# Side-chain changes in a minibinder against Canibacter glutaredoxin

The starting design is a 65-residue helical minibinder that lies against a largely helical face of glutaredoxin from Canibacter.

Target: MASEVVELTLVGKPDCHLCDDAKEVIERVRKAAASNEIGLQYVEVNILENNQMAEKYGEEIPVVLLNGSPYASFHIYEDKLAYAILHERDRMRAKARRWWRRRK

Starting design: GGLSRAEDFKRRARRILRAFPERDRRFLESFLEPLTDESLRDRSERMLEEILRELERVASYYRSR

Predicted starting complex, target first:
Amino acid sequence: MASEVVELTLVGKPDCHLCDDAKEVIERVRKAAASNEIGLQYVEVNILENNQMAEKYGEEIPVVLLNGSPYASFHIYEDKLAYAILHERDRMRAKARRWWRRRK
Amino acid sequence: GGLSRAEDFKRRARRILRAFPERDRRFLESFLEPLTDESLRDRSERMLEEILRELERVASYYRSR
Repeated sequence: MASEVVELTLVGKPDCHLCDDAKEVIERVRKAAASNEIGLQYVEVNILENNQMAEKYGEEIPVVLLNGSPYASFHIYEDKLAYAILHERDRMRAKARRWWRRRK
Repeated sequence: GGLSRAEDFKRRARRILRAFPERDRRFLESFLEPLTDESLRDRSERMLEEILRELERVASYYRSR
């Protein structure tokens, strides 16, 4: 169950043009994921309300995290993000099925 | 030679995607179809080849099953 759902986190802030661009890309990816039954969960983090994230990523926003690990910053390409989501899902599956190292 | 840069990339990617489960293939295809030479201007040949290599690694896994 949990091994089928990738968590996508967008770290950003309000009044951020690149963050708005990233949101638009992510919305298209989320819509396609829902239509094709790809498990994807989305969370936004506002660095103005989160000191830890501001300290860690504040100079790089927007940052996309997949399952808590940084994937990309500044400019998000929807095709690469879609691929990265499946790759992370497959990594989760391999970890659960003990064939993880073959995916590397 | 004959195909544009985007058309060649998409043709090669789609061939690899045939080994993917149908819903994975449809998900990824929705982001390949809109690619054009213009949309790829800022991406090097090395970046595109790396994407294809990663796809092939996954495809090889599915084919071995």

On the binder's second helix, Phe27, Leu28 and Phe31 cover a hydrophobic patch formed by the target's Val29, Ala32, Ala82 and Leu86. The binder's fourth helix rests against target Lys80 and Tyr83. Around them, binder Arg23, Asp24 and Arg43 form salt bridges with target Glu37, Arg89 and Asp79, respectively.

Nothing here is measured in the laboratory: all structures and effects on binding come from a model. Each mutant is made from the running best and compared with it, and changes always refer to binder residues.

## F31Y and E54V

Together, F31Y and E54V are predicted to weaken binding greatly. In the starting design, Phe31 lies against target Val29, Ala32 and Ala82, while Glu54 hydrogen-bonds to target Tyr83. The mutant cannot be placed reliably, so its contacts are unknown. A hydroxyl may be unwelcome in the hydrophobic patch, and valine cannot make glutamate's side-chain hydrogen bond, but either change could be responsible.

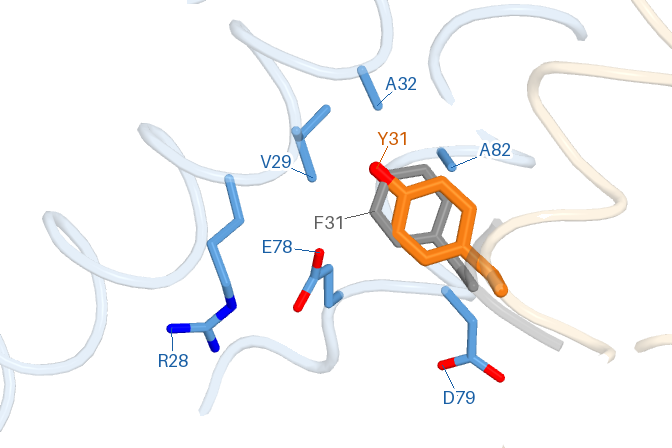
F31Y beside target Arg28, Val29, Ala32, Glu78, Asp79 and Ala82, with the old side chain gray, the new one orange and target residues blue. Each close-up shows one of several predicted models, with close polar atoms joined by dashes; the description keeps to bonds found in a majority of the models.

## I51S

I51S is expected to help. Ile51, on the fourth helix, presses against target Lys80, whereas serine only grazes Asp79, Lys80 and Tyr83. Some contacts elsewhere fade, but binder Met47 now reaches target Tyr77, and binder Phe20 and Val58 reach Leu86. A small polar residue may suit these charged surroundings and let the helix settle differently. This mutant becomes the running best.

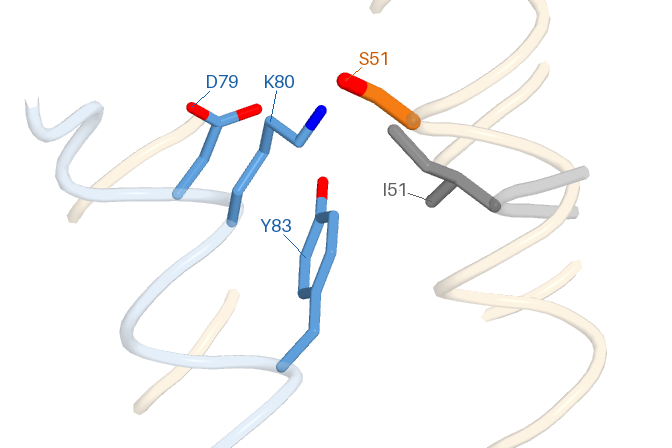
I51S with target Asp79, Lys80 and Tyr83.

## D24N and R26F

With D24N and R26F, predicted affinity is much lower. Asn24 still touches target Leu86, but its link to Arg89 drops from a salt bridge to a hydrogen bond. Position 26 only brushes target Asn36 with either side chain, and binder Phe20 and Val58 lose Leu86. The missing negative charge is a plausible cause, though the pair does not isolate it.

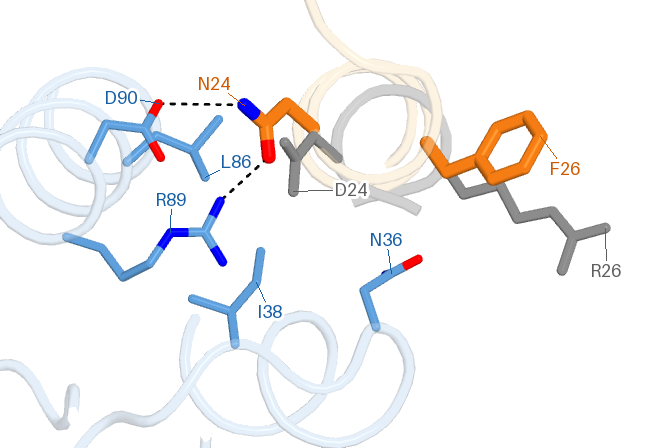
D24N and R26F with target Asn36, Ile38, Leu86, Arg89 and Asp90.

## F9L and Y61L

F9L with Y61L leaves predicted affinity about where it was. Phe9, on the first helix, hardly reaches target Asp79 and Tyr83, while Tyr61, on the fourth, leans on Asp90. Neither leucine keeps a steady contact with the target, suggesting that these rings add little. The changes are not kept.

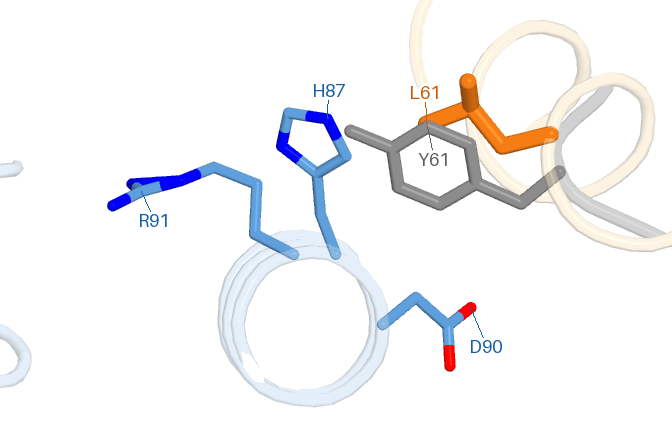
Y61L near target His87, Asp90 and Arg91.

## R26H

R26H is predicted to make little difference. Histidine, like arginine, skims target Asn36, so this spot on the second helix appears peripheral and does not seem to need a full positive charge. The running best keeps Arg26.

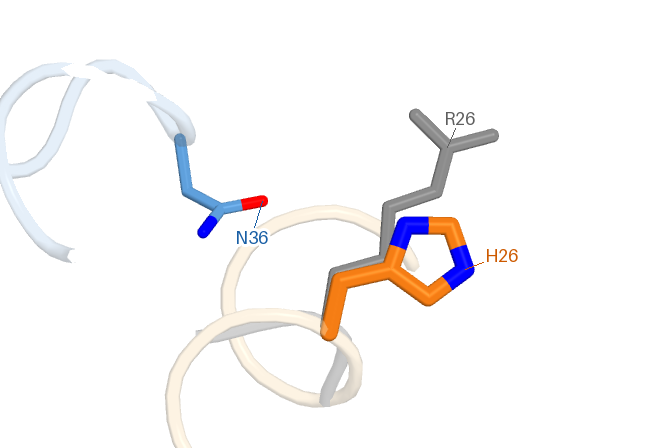
R26H beside target Asn36.

## D42M

The predicted effect of D42M is roughly neutral. This loop position has only a glancing contact with target Tyr77, whether it holds an acid or a hydrophobic chain. Methionine finds no new surface to cover and is not carried forward.

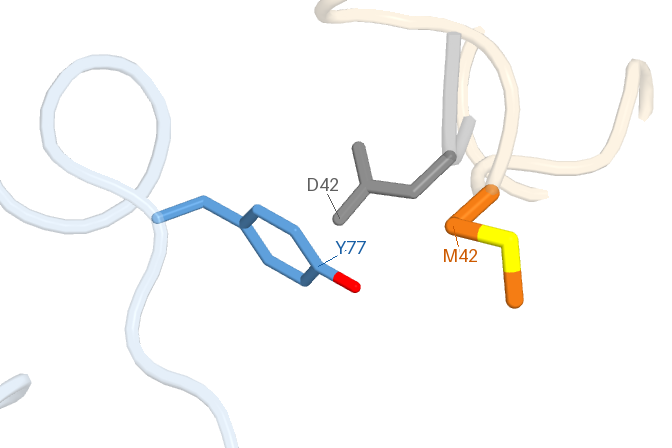
D42M beside target Tyr77.

## R43E

R43E is expected to hurt. From its loop, Arg43 lies along target Tyr77 and pairs with Asp79. Glutamate gives up both and forms a salt bridge with target Lys80 instead, while binder Met47 also loses Tyr77. The new ion pair apparently cannot make up for what arginine provides.

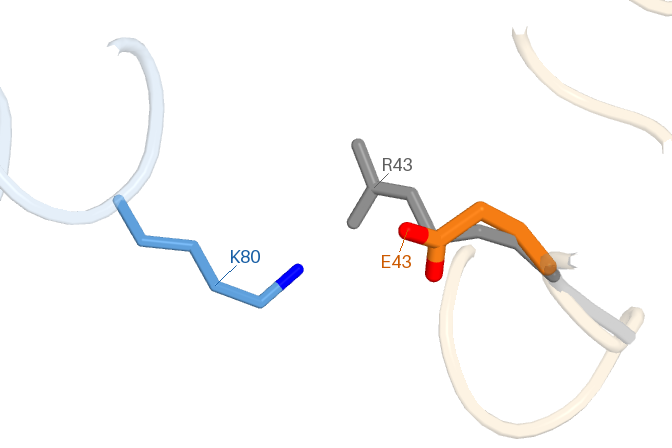
R43E with target Lys80, the old binder laid onto the new pose.

## V58T

The V58T mutant is predicted to bind more tightly. Val58, on the fourth helix, contacts target Leu86 and His87. Threonine is similar in shape but carries a hydroxyl, which hydrogen-bonds to target Tyr83. That bond may explain the gain, although other contacts shift too: binder Arg43 gains target Lys80, and binder Tyr61 and Tyr62 lose Asp90 and Arg89. The running best now carries I51S and V58T.

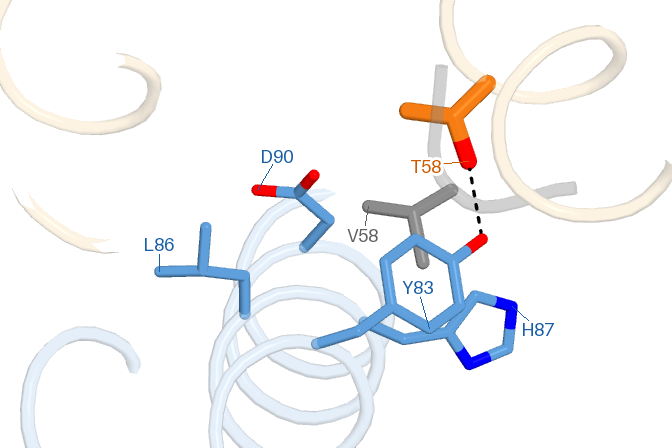
V58T among target Tyr83, Leu86, His87 and Asp90.

## D42N and E54A

D42N and E54A together leave predicted binding essentially unchanged. In the running best, Asp42 hydrogen-bonds to target Tyr77, a bond that asparagine loses. Ala54 preserves both the backbone hydrogen bond and the close contact that Glu54 makes with target Tyr83, which may be why the shorter side chain is tolerated. Neither change is kept.

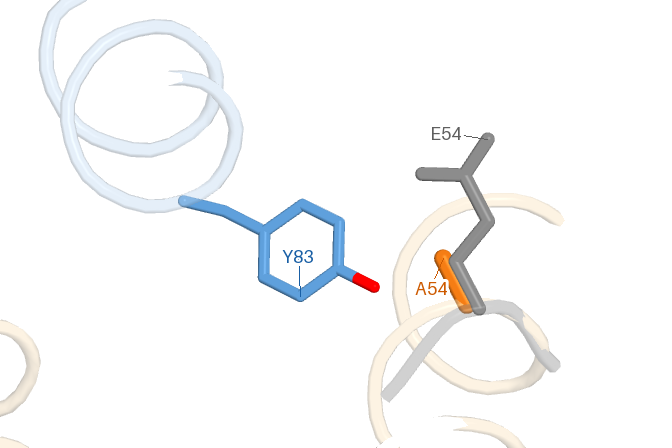
E54A beside target Tyr83.

## R43L

R43L is predicted to weaken binding sharply. Arg43 now touches target Tyr77 and Lys80 as well as pairing with Asp79, whereas leucine makes no lasting contact. A shorter, uncharged chain seems a poor match for this polar site.

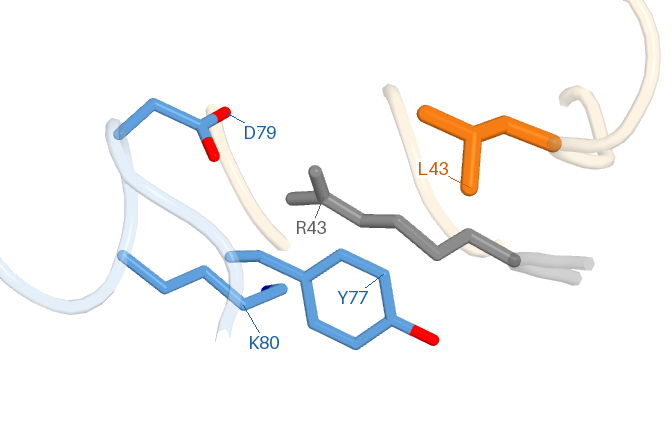
R43L with target Tyr77, Asp79 and Lys80.

## D24N and R43K

For D24N with R43K, the predicted effect is strongly negative. Lysine keeps the contact with target Tyr77 and the salt bridge to Asp79, though it no longer touches Lys80. Asn24 again trades the salt bridge to target Arg89 for a hydrogen bond. Both mutants containing D24N fare badly, which casts suspicion on it, but lysine may also be an imperfect substitute for arginine.

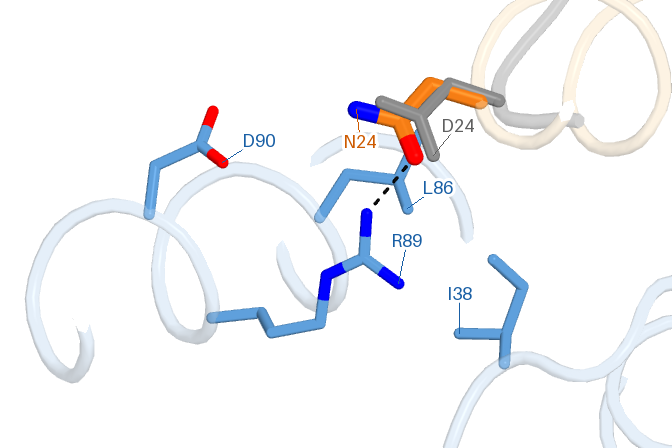
D24N with target Ile38, Leu86, Arg89 and Asp90.

## L28V

L28V is expected neither to help nor to hurt appreciably. Leu28, on the second helix, touches target Ala82, Tyr83 and Leu86, while the shorter valine reaches only Tyr83. Other residues may compensate, as binder Phe20 gains target Leu86 and binder Phe27 gains Ile85. The running best keeps leucine.

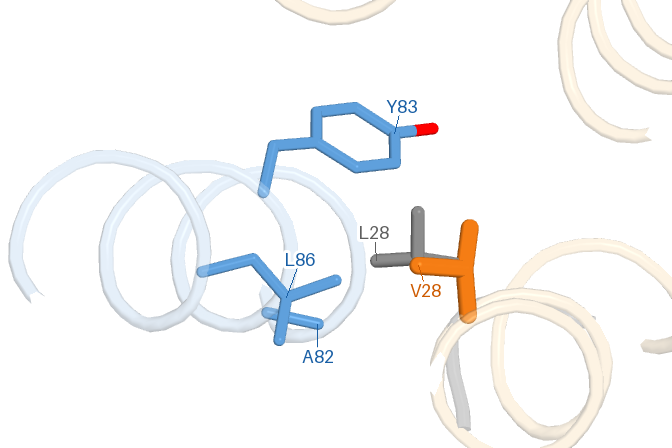
L28V with target Ala82, Tyr83 and Leu86.

## R43N

Predicted affinity is far lower with R43N. Asparagine loses target Tyr77 and Asp79 and scarcely reaches Lys80, so polarity alone appears insufficient. Glutamate, leucine and asparagine all give up the same pair of partners, suggesting that the site favors a long, positive side chain. Glutamate's milder penalty may reflect its alternative salt bridge.

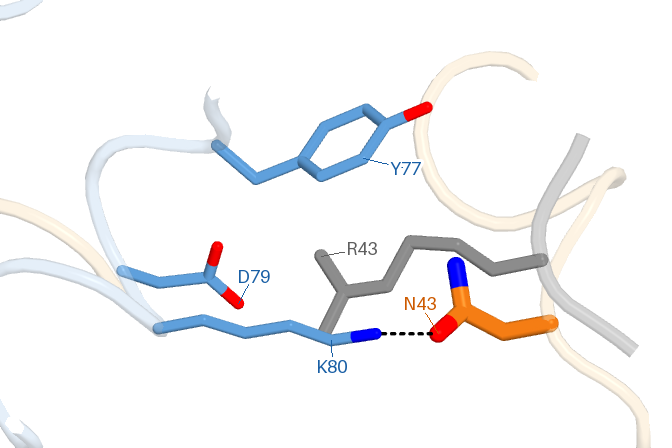
R43N with target Tyr77, Asp79 and Lys80.

## F27R

The F27R mutant is predicted to bind much more weakly. Phe27 sits among target Val29, Ala32, Ala33, Asn36, Ile38, Ala82 and Leu86, in the heart of the hydrophobic patch. With arginine, no dependable arrangement of the complex emerges. The likely cost is losing the ring's broad contact while pushing a charge into nonpolar surroundings.

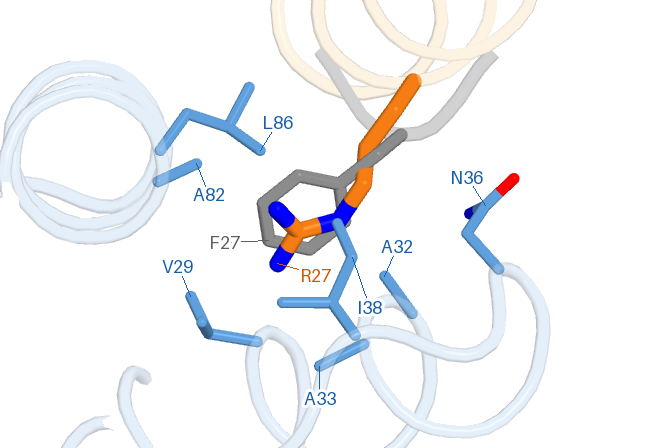
F27R with target Val29, Ala32, Ala33, Asn36, Ile38, Ala82 and Leu86.

## F31D

F31D is expected to hurt badly. Phe31 covers target Val29, Ala32 and Ala82 and borders Arg28, Glu78 and Asp79. The mutant's placement is too uncertain to give contacts, but aspartate would presumably leave the nonpolar surface uncovered and repel the neighboring acids.

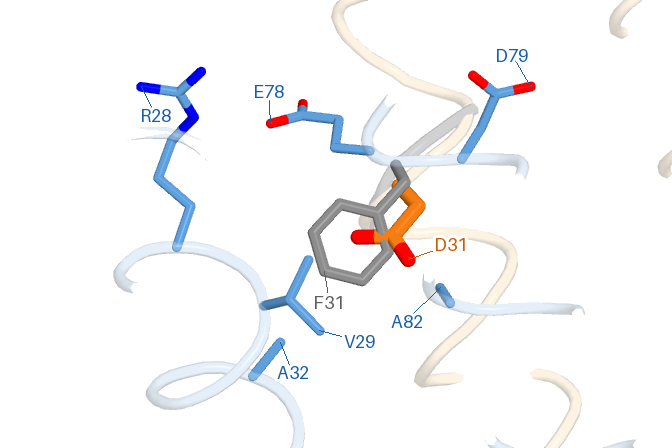
F31D with target Arg28, Val29, Ala32, Glu78, Asp79 and Ala82, the mutant laid onto the earlier design's pose.

## F31I and L35I

F31I and L35I together are predicted to strengthen binding. Ile31 keeps target Val29, Ala32, Glu78 and Ala82 but releases Arg28 and Asp79. In the loop, Leu35 rests on target Asp79, whereas Ile35 only brushes Glu78. Binder Ser51 now hydrogen-bonds to Asp79, and binder Ser30 touches target Ala32 and hydrogen-bonds to Asn36.

The changes may preserve the hydrophobic contact while freeing Asp79 for a polar partner, though neither can be credited alone. Both are carried forward.

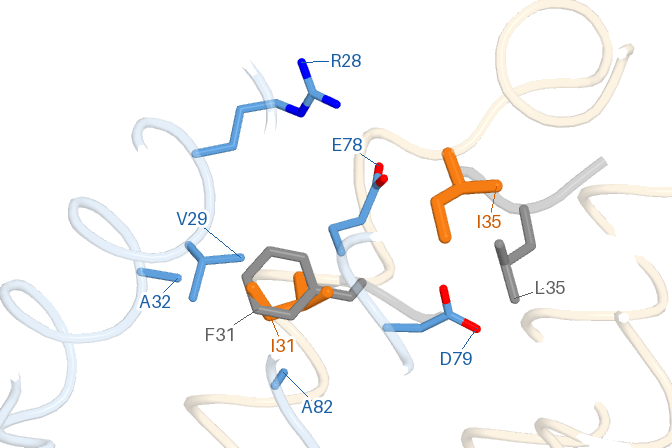
F31I and L35I with target Arg28, Val29, Ala32, Glu78, Asp79 and Ala82.

## The overall best design

The best design carries F31I, L35I, I51S and V58T. It is predicted to bind far more tightly than the starting design, and its interface is modelled with confidence.

Final design: GGLSRAEDFKRRARRILRAFPERDRRFLESILEPITDESLRDRSERMLEESLRELERTASYYRSR

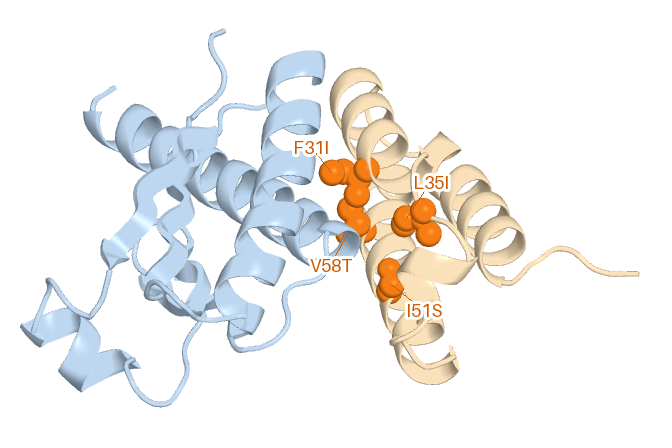
The final complex, with the target pale blue, the binder pale orange and the side chains that differ from the start as orange spheres.

## What this target wants from a binder

The predictions favor a hydrophobic center on the binder's second helix. Phe27 covers the target patch around Val29, Ala32, Ile38, Ala82 and Leu86, supported by a nonpolar residue at 31, which is isoleucine in the best design. Position 28 accepts leucine or valine.

Around that center, they favor matched charges: binder Arg43 against target Tyr77 and Asp79 and, less certainly, binder Asp24 against target Arg89. On the fourth helix, small hydroxyl-bearing residues do better than the original hydrophobic ones. In the final model, Ser51 hydrogen-bonds to target Asp79 and Tyr83, while Thr58 rests against His87. Binder positions 9, 26, 42, 54 and 61 each tolerate at least one substitution.

The changes to avoid, by these predictions, are a charge in the hydrophobic center at 27 or 31 and an acidic or shorter neutral residue at 43. Removing the charge at 24 and placing tyrosine at 31 also look risky, though both appear only alongside another change.